# Mutating a nanobody against a flavodoxin-like protein

The target is a flavodoxin-like domain-containing protein from Actinomycetota.

Target sequence: MKGMVVYKSWWGSCKRIAEAIAEGLMETGHEVRLVAVEEAGKPDPSLDFVVIGAATRWPGAWPKIKRYAKRFTKKSFAGKPFATFSTGGSVNTDEPLTQASEVLYELLEARGLVALAPPFKAAIEGYKPPGKGEDRGTLPDSELTRAREFGRELGRKLSIGKPYST

Starting nanobody, numbered sequentially along the chain: QVKLQQSGGGLVQPGGSLRLSCAASESIYEILRMGWYRQAPGNQRELVATIGLSGKLRYADSVKGRFTISRDNAKNTVYLQMNNLEPGDTAVYYCNLLAEIAEDYYANYWGQGTQVTVSS

Backbone model:
Amino acid sequence: MKGMVVYKSWWGSCKRIAEAIAEGLMETGHEVRLVAVEEAGKPDPSLDFVVIGAATRWPGAWPKIKRYAKRFTKKSFAGKPFATFSTGGSVNTDEPLTQASEVLYELLEARGLVALAPPFKAAIEGYKPPGKGEDRGTLPDSELTRAREFGRELGRKLSIGKPYST
Amino acid sequence: QVKLQQSGGGLVQPGGSLRLSCAASESIYEILRMGWYRQAPGNQRELVATIGLSGKLRYADSVKGRFTISRDNAKNTVYLQMNNLEPGDTAVYYCNLLAEIAEDYYANYWGQGTQVTVSS
């Protein structure tokens, strides 16, 4: 199948996750356009599937990717498979912040797309926000491995036509 | 600051019914998802039912056909009608709200929890 992986990244970690997911998809026999949201252009109605993600960051981190998600019209995209992903420093904490993948999930589903999987949430370790020692954190290699396997799982589901439910 | 106020719950015999309500405070830009989760002692919190932005309904397999989720958008309120209750439904029920609380700013909110007990 032919699809896209579109991402918004600030420090590179979300881009690396997007690359790993795209690699997993291609390993299962799919054609994938991997693109930063700034370069994506209008959503292409000829795509068979969409994967979209962003870093979960303070503040304003979602405007471009949120606006892009809203450009997937029901007319052109209803019934097409999708998945979402995000990176975030709070994923493994007791009270995680709302992840970008959760928001994108609800936005695309409302536009009639059909989820392939729950939101994929990659954890950034050692993140410290401004005013608390300021550290971008590190994306563990295990998260890249999980992301590539997520891409393979998406690809297998696309080949057998099984959408995610619940 | 958004607050969720739950009501309903209580003690009921097997086969009985209860209705849960959860109202959100003011100052919500847009609601993306409303729903109910539950947690029994010694278990992880699990999804019961949600309503997404499009109005799509999602139910746990264990409650399908017995529970009905609904919402009143004018009141920012979500309801859970629980029919034919079983002892396995005994848990603390939490409402959840995924909301845009200001332009491009999102948060998850949780209600205080309400006990539902099903016992003979």

The site on the target centres on a helix carrying Glu102, Glu106, Glu109 and Ala110, alongside Lys66 and loops around Pro59, Thr98 and Tyr164. Every structure here, and every verdict on whether binding rises, falls or holds, comes from computation rather than measurement.

Each step mutates the incumbent, meaning the best design so far. Mutated residues are always the binder's.

## Step 1

Q: Ser54 in CDR2 rests on target Ala110, while Leu98 in CDR3 grazes target Thr98, Glu102 and Glu106. Would threonine in place of Ser54, with methionine in place of Leu98, hurt binding?

A: Yes, it is predicted to hurt badly, so the starting design stays. The variant has no reliable placement on the target, leaving the cause unclear.

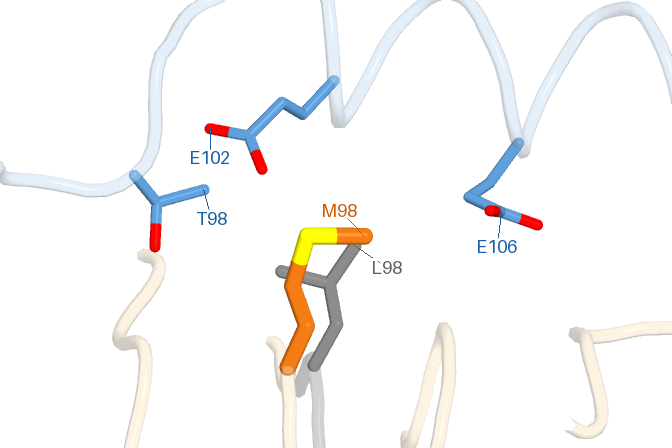
Methionine in place of Leu98 near target Thr98, Glu102 and Glu106, with the old side chain gray, the new orange and target residues blue. Each close-up shows one of several predicted models, with close polar atoms joined by dashes; the description keeps to bonds found in a majority of the models.

## Step 2

Q: Leu57 makes no lasting contact, and Ala107 only brushes target Thr98. With lysine in place of Leu57 and proline in place of Ala107, how does affinity compare?

A: The variant is predicted to outperform the incumbent and replaces it. Both new residues hardly reach the target, but other contacts rearrange. Binder Leu53 gains a backbone hydrogen bond to target Glu106, and binder Arg58 engages target Tyr105 and Tyr164. Binder Arg33 loses its salt bridge, and binder Asn108 its bonds to target Thr98. The benefit may be indirect, perhaps through proline stiffening CDR3.

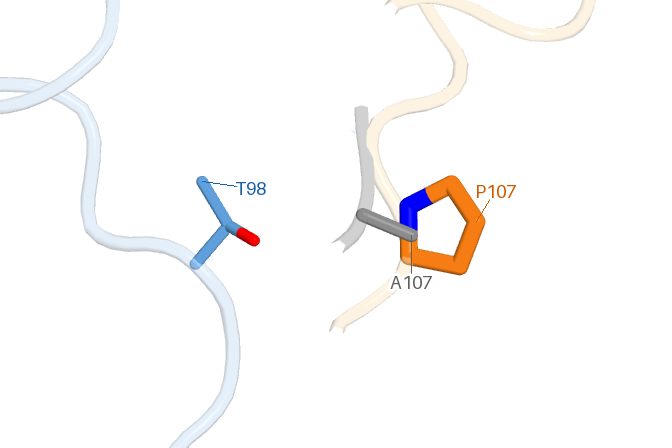
Proline in place of Ala107, beside target Thr98.

## Step 3

Q: In CDR2, Leu53 lies against target Ala110 and Lys56 against target Glu109. Given phenylalanine in place of Leu53 and arginine in place of Lys56, which binds more tightly, variant or incumbent?

A: The incumbent, by a wide predicted margin. Arginine adds a salt bridge to Glu109, but position 53 loses its backbone bond to target Glu106. The ring may be too bulky, though either mutation could be responsible.

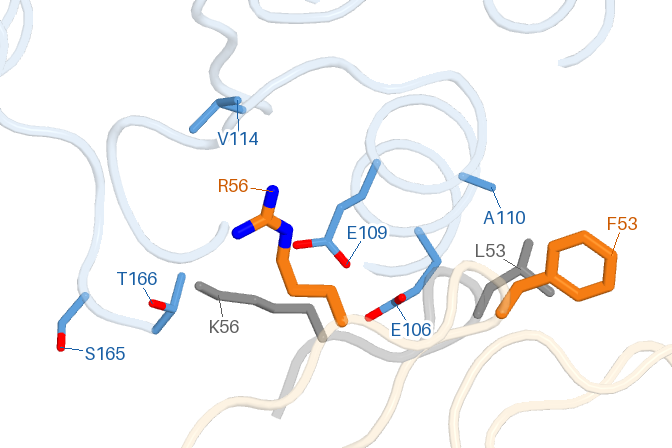
Phenylalanine in place of Leu53 and arginine in place of Lys56, near target Glu106, Glu109 and Ala110.

## Step 4

Q: Arg58 in CDR2 forms a salt bridge with target Glu109, hydrogen-bonds to target Tyr105 and leans on target Tyr164 and Thr166. Is leucine in place of Arg58 an improvement?

A: No, a regression is predicted. Leucine merely skims Tyr105, probably lacking the reach, charge and hydrogen-bond donors this spot needs.

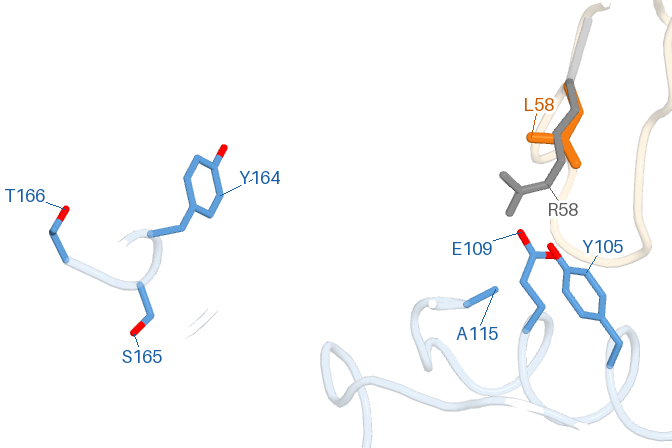
Leucine in place of Arg58, near target Tyr105, Glu109 and Tyr164.

## Step 5

Q: Ser54 now hydrogen-bonds to target Glu109, which binder Lys56 also touches. Is leucine in place of Ser54, with arginine in place of Lys56, expected to increase affinity?

A: No, a large decrease is expected. Arginine again pairs with Glu109, but leucine trades serine's hydrogen bond for contact with target Ala110, and binder Leu53 loses its backbone bond. Position 54 may need to stay small.

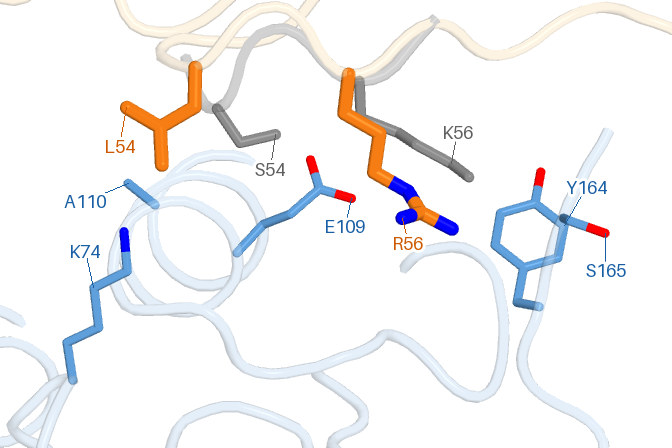
Leucine in place of Ser54 and arginine in place of Lys56, near target Glu109 and Ala110.

## Step 6

Q: Asn108 in CDR3 hydrogen-bonds to the backbone of target Pro96. Is glutamine in place of Asn108 favourable for binding?

A: Yes, it is predicted to be favourable, and this variant becomes the incumbent. Glutamine bonds to target Glu102 instead, although binder Leu98 loses contact there. The extra methylene plausibly brings the amide within reach of a charged partner.

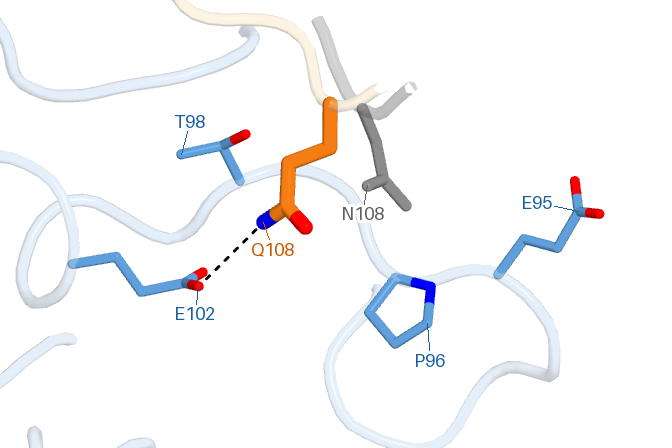
Glutamine in place of Asn108, near target Pro96, Thr98 and Glu102.

## Step 7

Q: In CDR3, Leu98 sits against target Thr98 and Tyr105 against target Pro59. Would phenylalanine in place of both Leu98 and Tyr105 hurt binding?

A: Yes, severely, according to the prediction. Binder Phe98 additionally touches target Glu102 and Val103, and binder Phe105 moves to target Trp58. Meanwhile binder Leu53 loses its hold on target Glu106, suggesting that the new packing unseats CDR2.

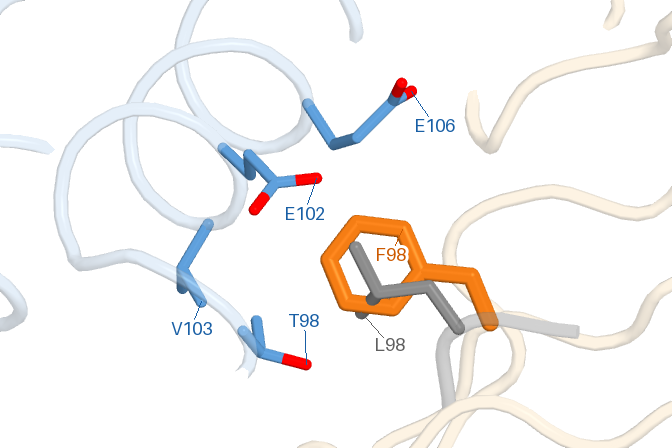
Phenylalanine in place of Leu98, near target Thr98, Glu102 and Val103.

## Step 8

Q: Leu32 in CDR1 contacts target Val103 and Glu106, and Asp104 in CDR3 forms a salt bridge with target Lys66. How does methionine in place of Leu32, with asparagine in place of Asp104, compare with the incumbent?

A: It comes out ahead in predicted affinity and is carried forward. Methionine lies on target Glu106 and Leu107, while asparagine hydrogen-bonds to Lys66. A flexible side chain may fit the helix better, or shedding negative charge may suit this acidic site; the step cannot separate the two.

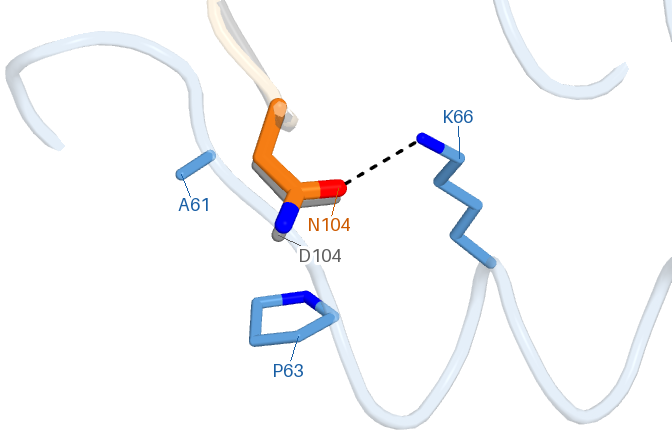
Asparagine in place of Asp104, near target Pro63 and Lys66.

## Step 9

Q: Met32 touches target Glu106 and Leu107, while Ala102 in CDR3 has no stable partner. With leucine in place of Met32 and glutamate in place of Ala102, which design binds more tightly?

A: The incumbent is predicted to, by far. Leucine returns to target Val103 and Glu106, the new glutamate finds no partner, and binder Ser54 slips off target Glu109. These contacts hardly explain so large a drop.

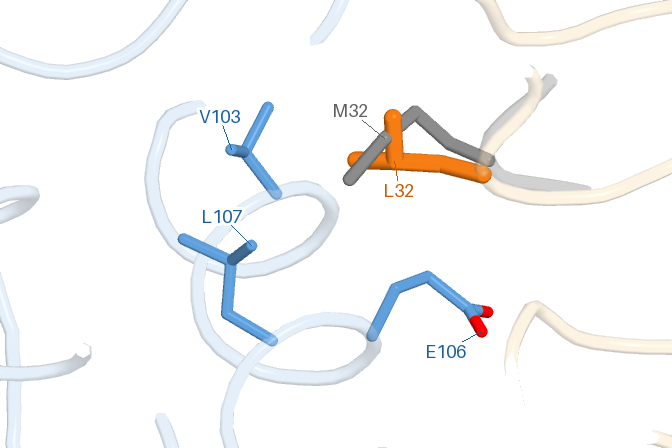
Leucine in place of Met32, near target Val103, Glu106 and Leu107.

## Step 10

Q: Tyr106 in CDR3 lies against target Lys66 and Val103, hydrogen-bonding to Lys66 and, through its backbone, to target Thr98. Does aspartate in place of Tyr106 improve binding?

A: No, the prediction is a regression. Aspartate gains a salt bridge to Lys66 and backbone partners at target Pro59 and Ala61, but binder Leu53 and Ser54 lose contacts with the helix. Local polar gains apparently cannot make up for the ring's fit.

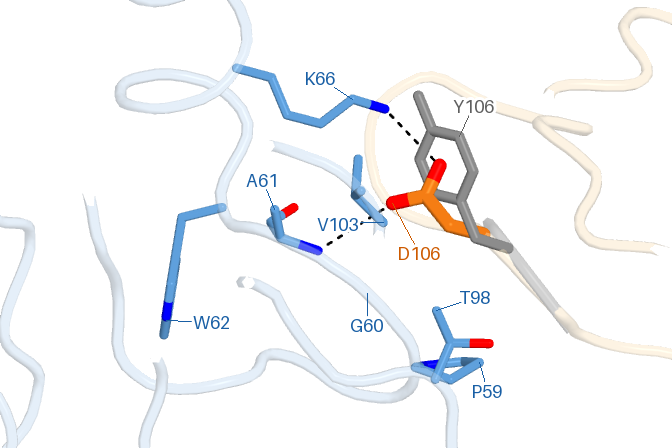
Aspartate in place of Tyr106, near target Pro59, Ala61, Lys66 and Val103.

## Step 11

Q: Leu53 covers target Glu106, Leu107 and Ala110, with its backbone bonded to Glu106. Is asparagine in place of Leu53 expected to raise affinity?

A: No, a steep fall is expected. Asparagine scarcely meets the helix, and the binder shifts position. Since the two residues are similar in size, leucine's hydrophobicity probably matters here.

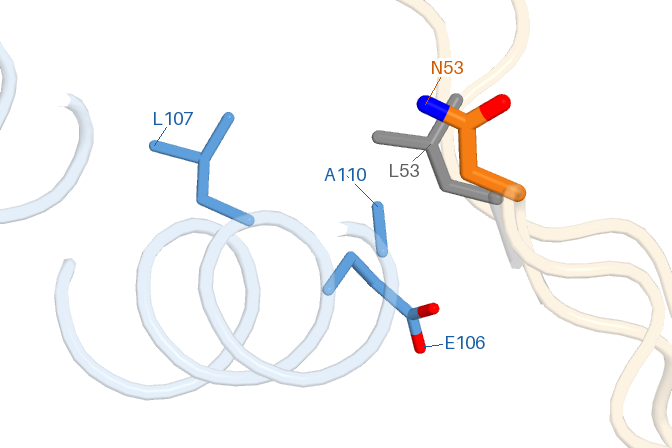
Asparagine in place of Leu53, near target Glu106, Leu107 and Ala110.

## Step 12

Q: In CDR1, Glu30 has no consistent contact, and Met32 touches target Glu106 and Leu107. Is arginine in place of Glu30, with leucine in place of Met32, favourable?

A: It is predicted to be neutral, so the incumbent stays. Arginine grazes Leu107, leucine resumes its earlier contacts, and binder Glu100 loses its salt bridge to target Lys66. Leucine thus seems tolerable, casting suspicion on the added glutamate in step 9, unless arginine is compensating here.

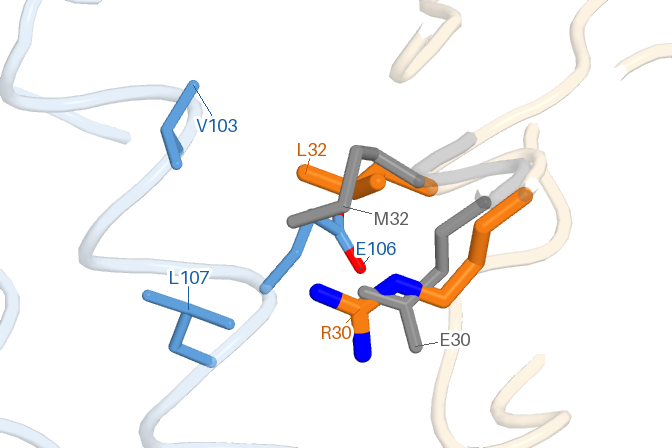
Arginine in place of Glu30 and leucine in place of Met32, near target Val103, Glu106 and Leu107.

## Step 13

Q: Leu98 rests on target Thr98, which binder Pro107 lightly touches. Would arginine in place of Leu98, with aspartate in place of Pro107, hurt binding?

A: Yes, a heavy loss is predicted. The new arginine pairs with target Glu102, but binder Arg33 loses that same salt bridge, and aspartate adds no contact. The arginines may compete, and removing proline may loosen the loop.

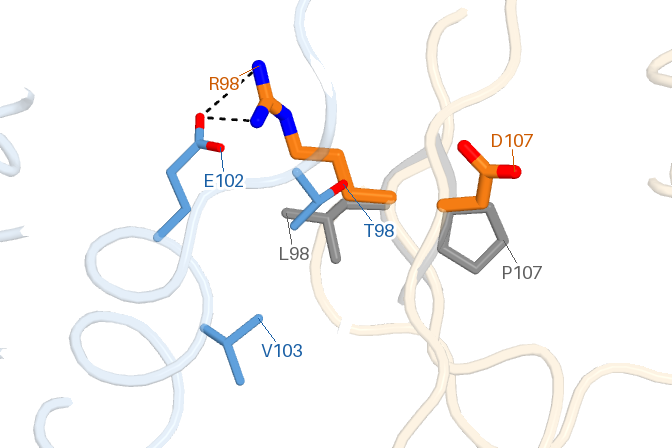
Arginine in place of Leu98 and aspartate in place of Pro107, near target Thr98 and Glu102.

## Step 14

Q: Gly52 in CDR2 just reaches target Glu106, and binder Tyr105 contacts target Pro59. How does lysine in place of Gly52, with phenylalanine in place of Tyr105, compare with the incumbent?

A: Its predicted affinity falls far short. Lysine forms salt bridges with target Glu106 and Glu109, yet binder Arg58 loses its hydrogen bonds, perhaps through crowding. Phenylalanine again moves to target Trp58 and may share the blame.

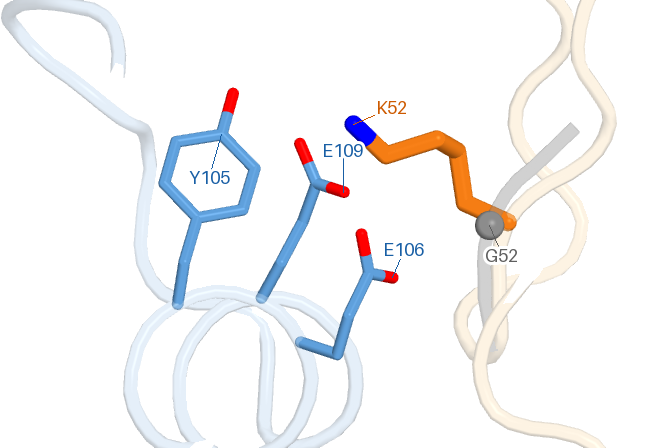
Lysine in place of Gly52, near target Tyr105, Glu106 and Glu109.

## Step 15

Q: Met32 lies across target Glu106 and Leu107. With arginine in place of Met32, which binds more tightly, variant or incumbent?

A: The incumbent is very strongly favored in the prediction. The variant cannot be placed with confidence. Despite the nearby glutamates, this spot probably wants a nonpolar residue such as methionine or leucine.

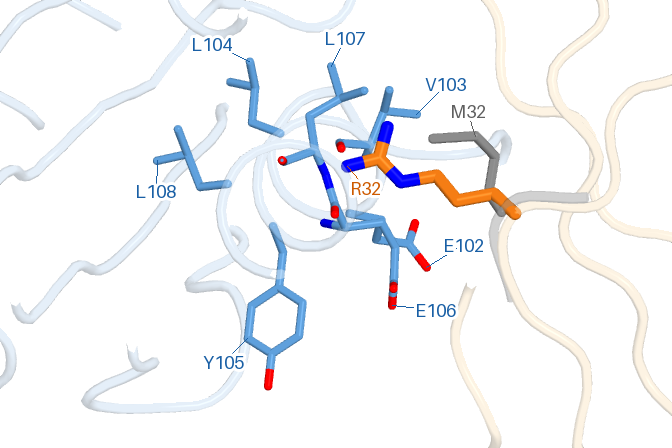
Arginine in place of Met32, laid onto the incumbent's pose near target Val103, Glu106 and Leu107.

## Step 16

Q: Leu53 contacts target Glu106, Leu107 and Ala110, and Lys56 contacts target Glu109. Is aspartate in place of Leu53, with arginine in place of Lys56, an improvement?

A: No, a major regression is predicted. Arginine pairs with Glu109 and reaches target Val114 and Thr166, but aspartate makes no lasting contact. A carboxylate likely suits neither the hydrophobic patch nor its acidic neighbours, although arginine's own effect remains unknown.

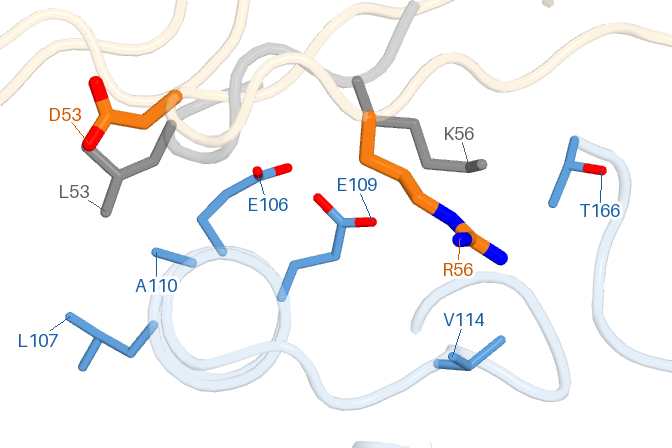
Aspartate in place of Leu53 and arginine in place of Lys56, near target Glu106, Glu109 and Ala110.

## Step 17

Q: Arg58 links target Tyr105, Glu109, Tyr164 and Thr166. Is tryptophan in place of Arg58 expected to increase affinity?

A: No, a large decrease is expected, and no dependable pose emerges. Like leucine, tryptophan cannot form the salt bridge, and its rigid bulk may also fit poorly.

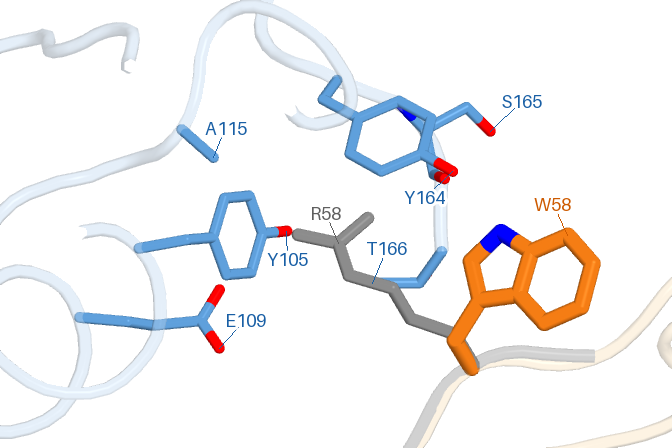
Tryptophan in place of Arg58, laid onto the incumbent's pose near target Tyr105, Glu109 and Tyr164.

## What the target wants

The best design comes from step 8 and carries Met32, Lys57, Asn104, Pro107 and Gln108. Its interface is modelled with confidence, and it is predicted to bind far better than the start.

Final sequence: QVKLQQSGGGLVQPGGSLRLSCAASESIYEIMRMGWYRQAPGNQRELVATIGLSGKKRYADSVKGRFTISRDNAKNTVYLQMNNLEPGDTAVYYCNLLAEIAENYYPQYWGQGTQVTVSS

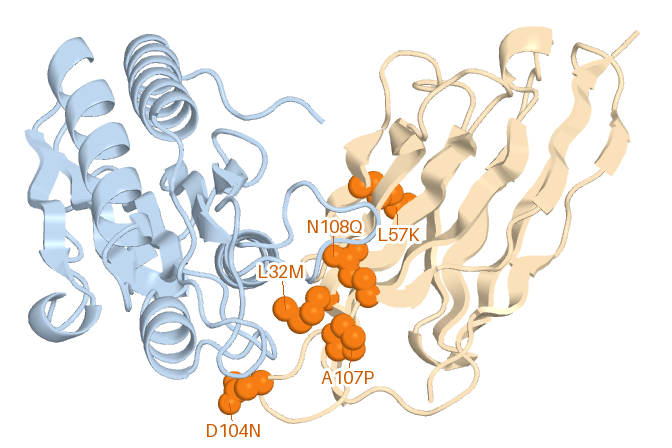
The final complex, with the target pale blue, the binder pale orange and side chains that differ from the start as orange spheres.

The predictions favor nonpolar, non-aromatic side chains against the target's Glu106–Ala110 stretch: leucine at binder position 53, and methionine or possibly leucine at 32. They favor arginine at 58, tying target Glu109 to Tyr105 and Tyr164, and glutamine at 108, which joins binder Arg33 at target Glu102. Tyrosine is preferred to aspartate at 106, where it meets target Lys66 alongside binder Glu100 and Asn104.

They disfavor charge at 32, polar side chains at 53 and loss of Arg58. Variants enlarging Gly52, Ser54 or Leu98, or replacing Lys56 or binder Tyr105, also fare poorly, though none of those mutations is tested alone. Above all, an extra salt bridge brings no predicted gain when it comes at the cost of existing contacts along the helix.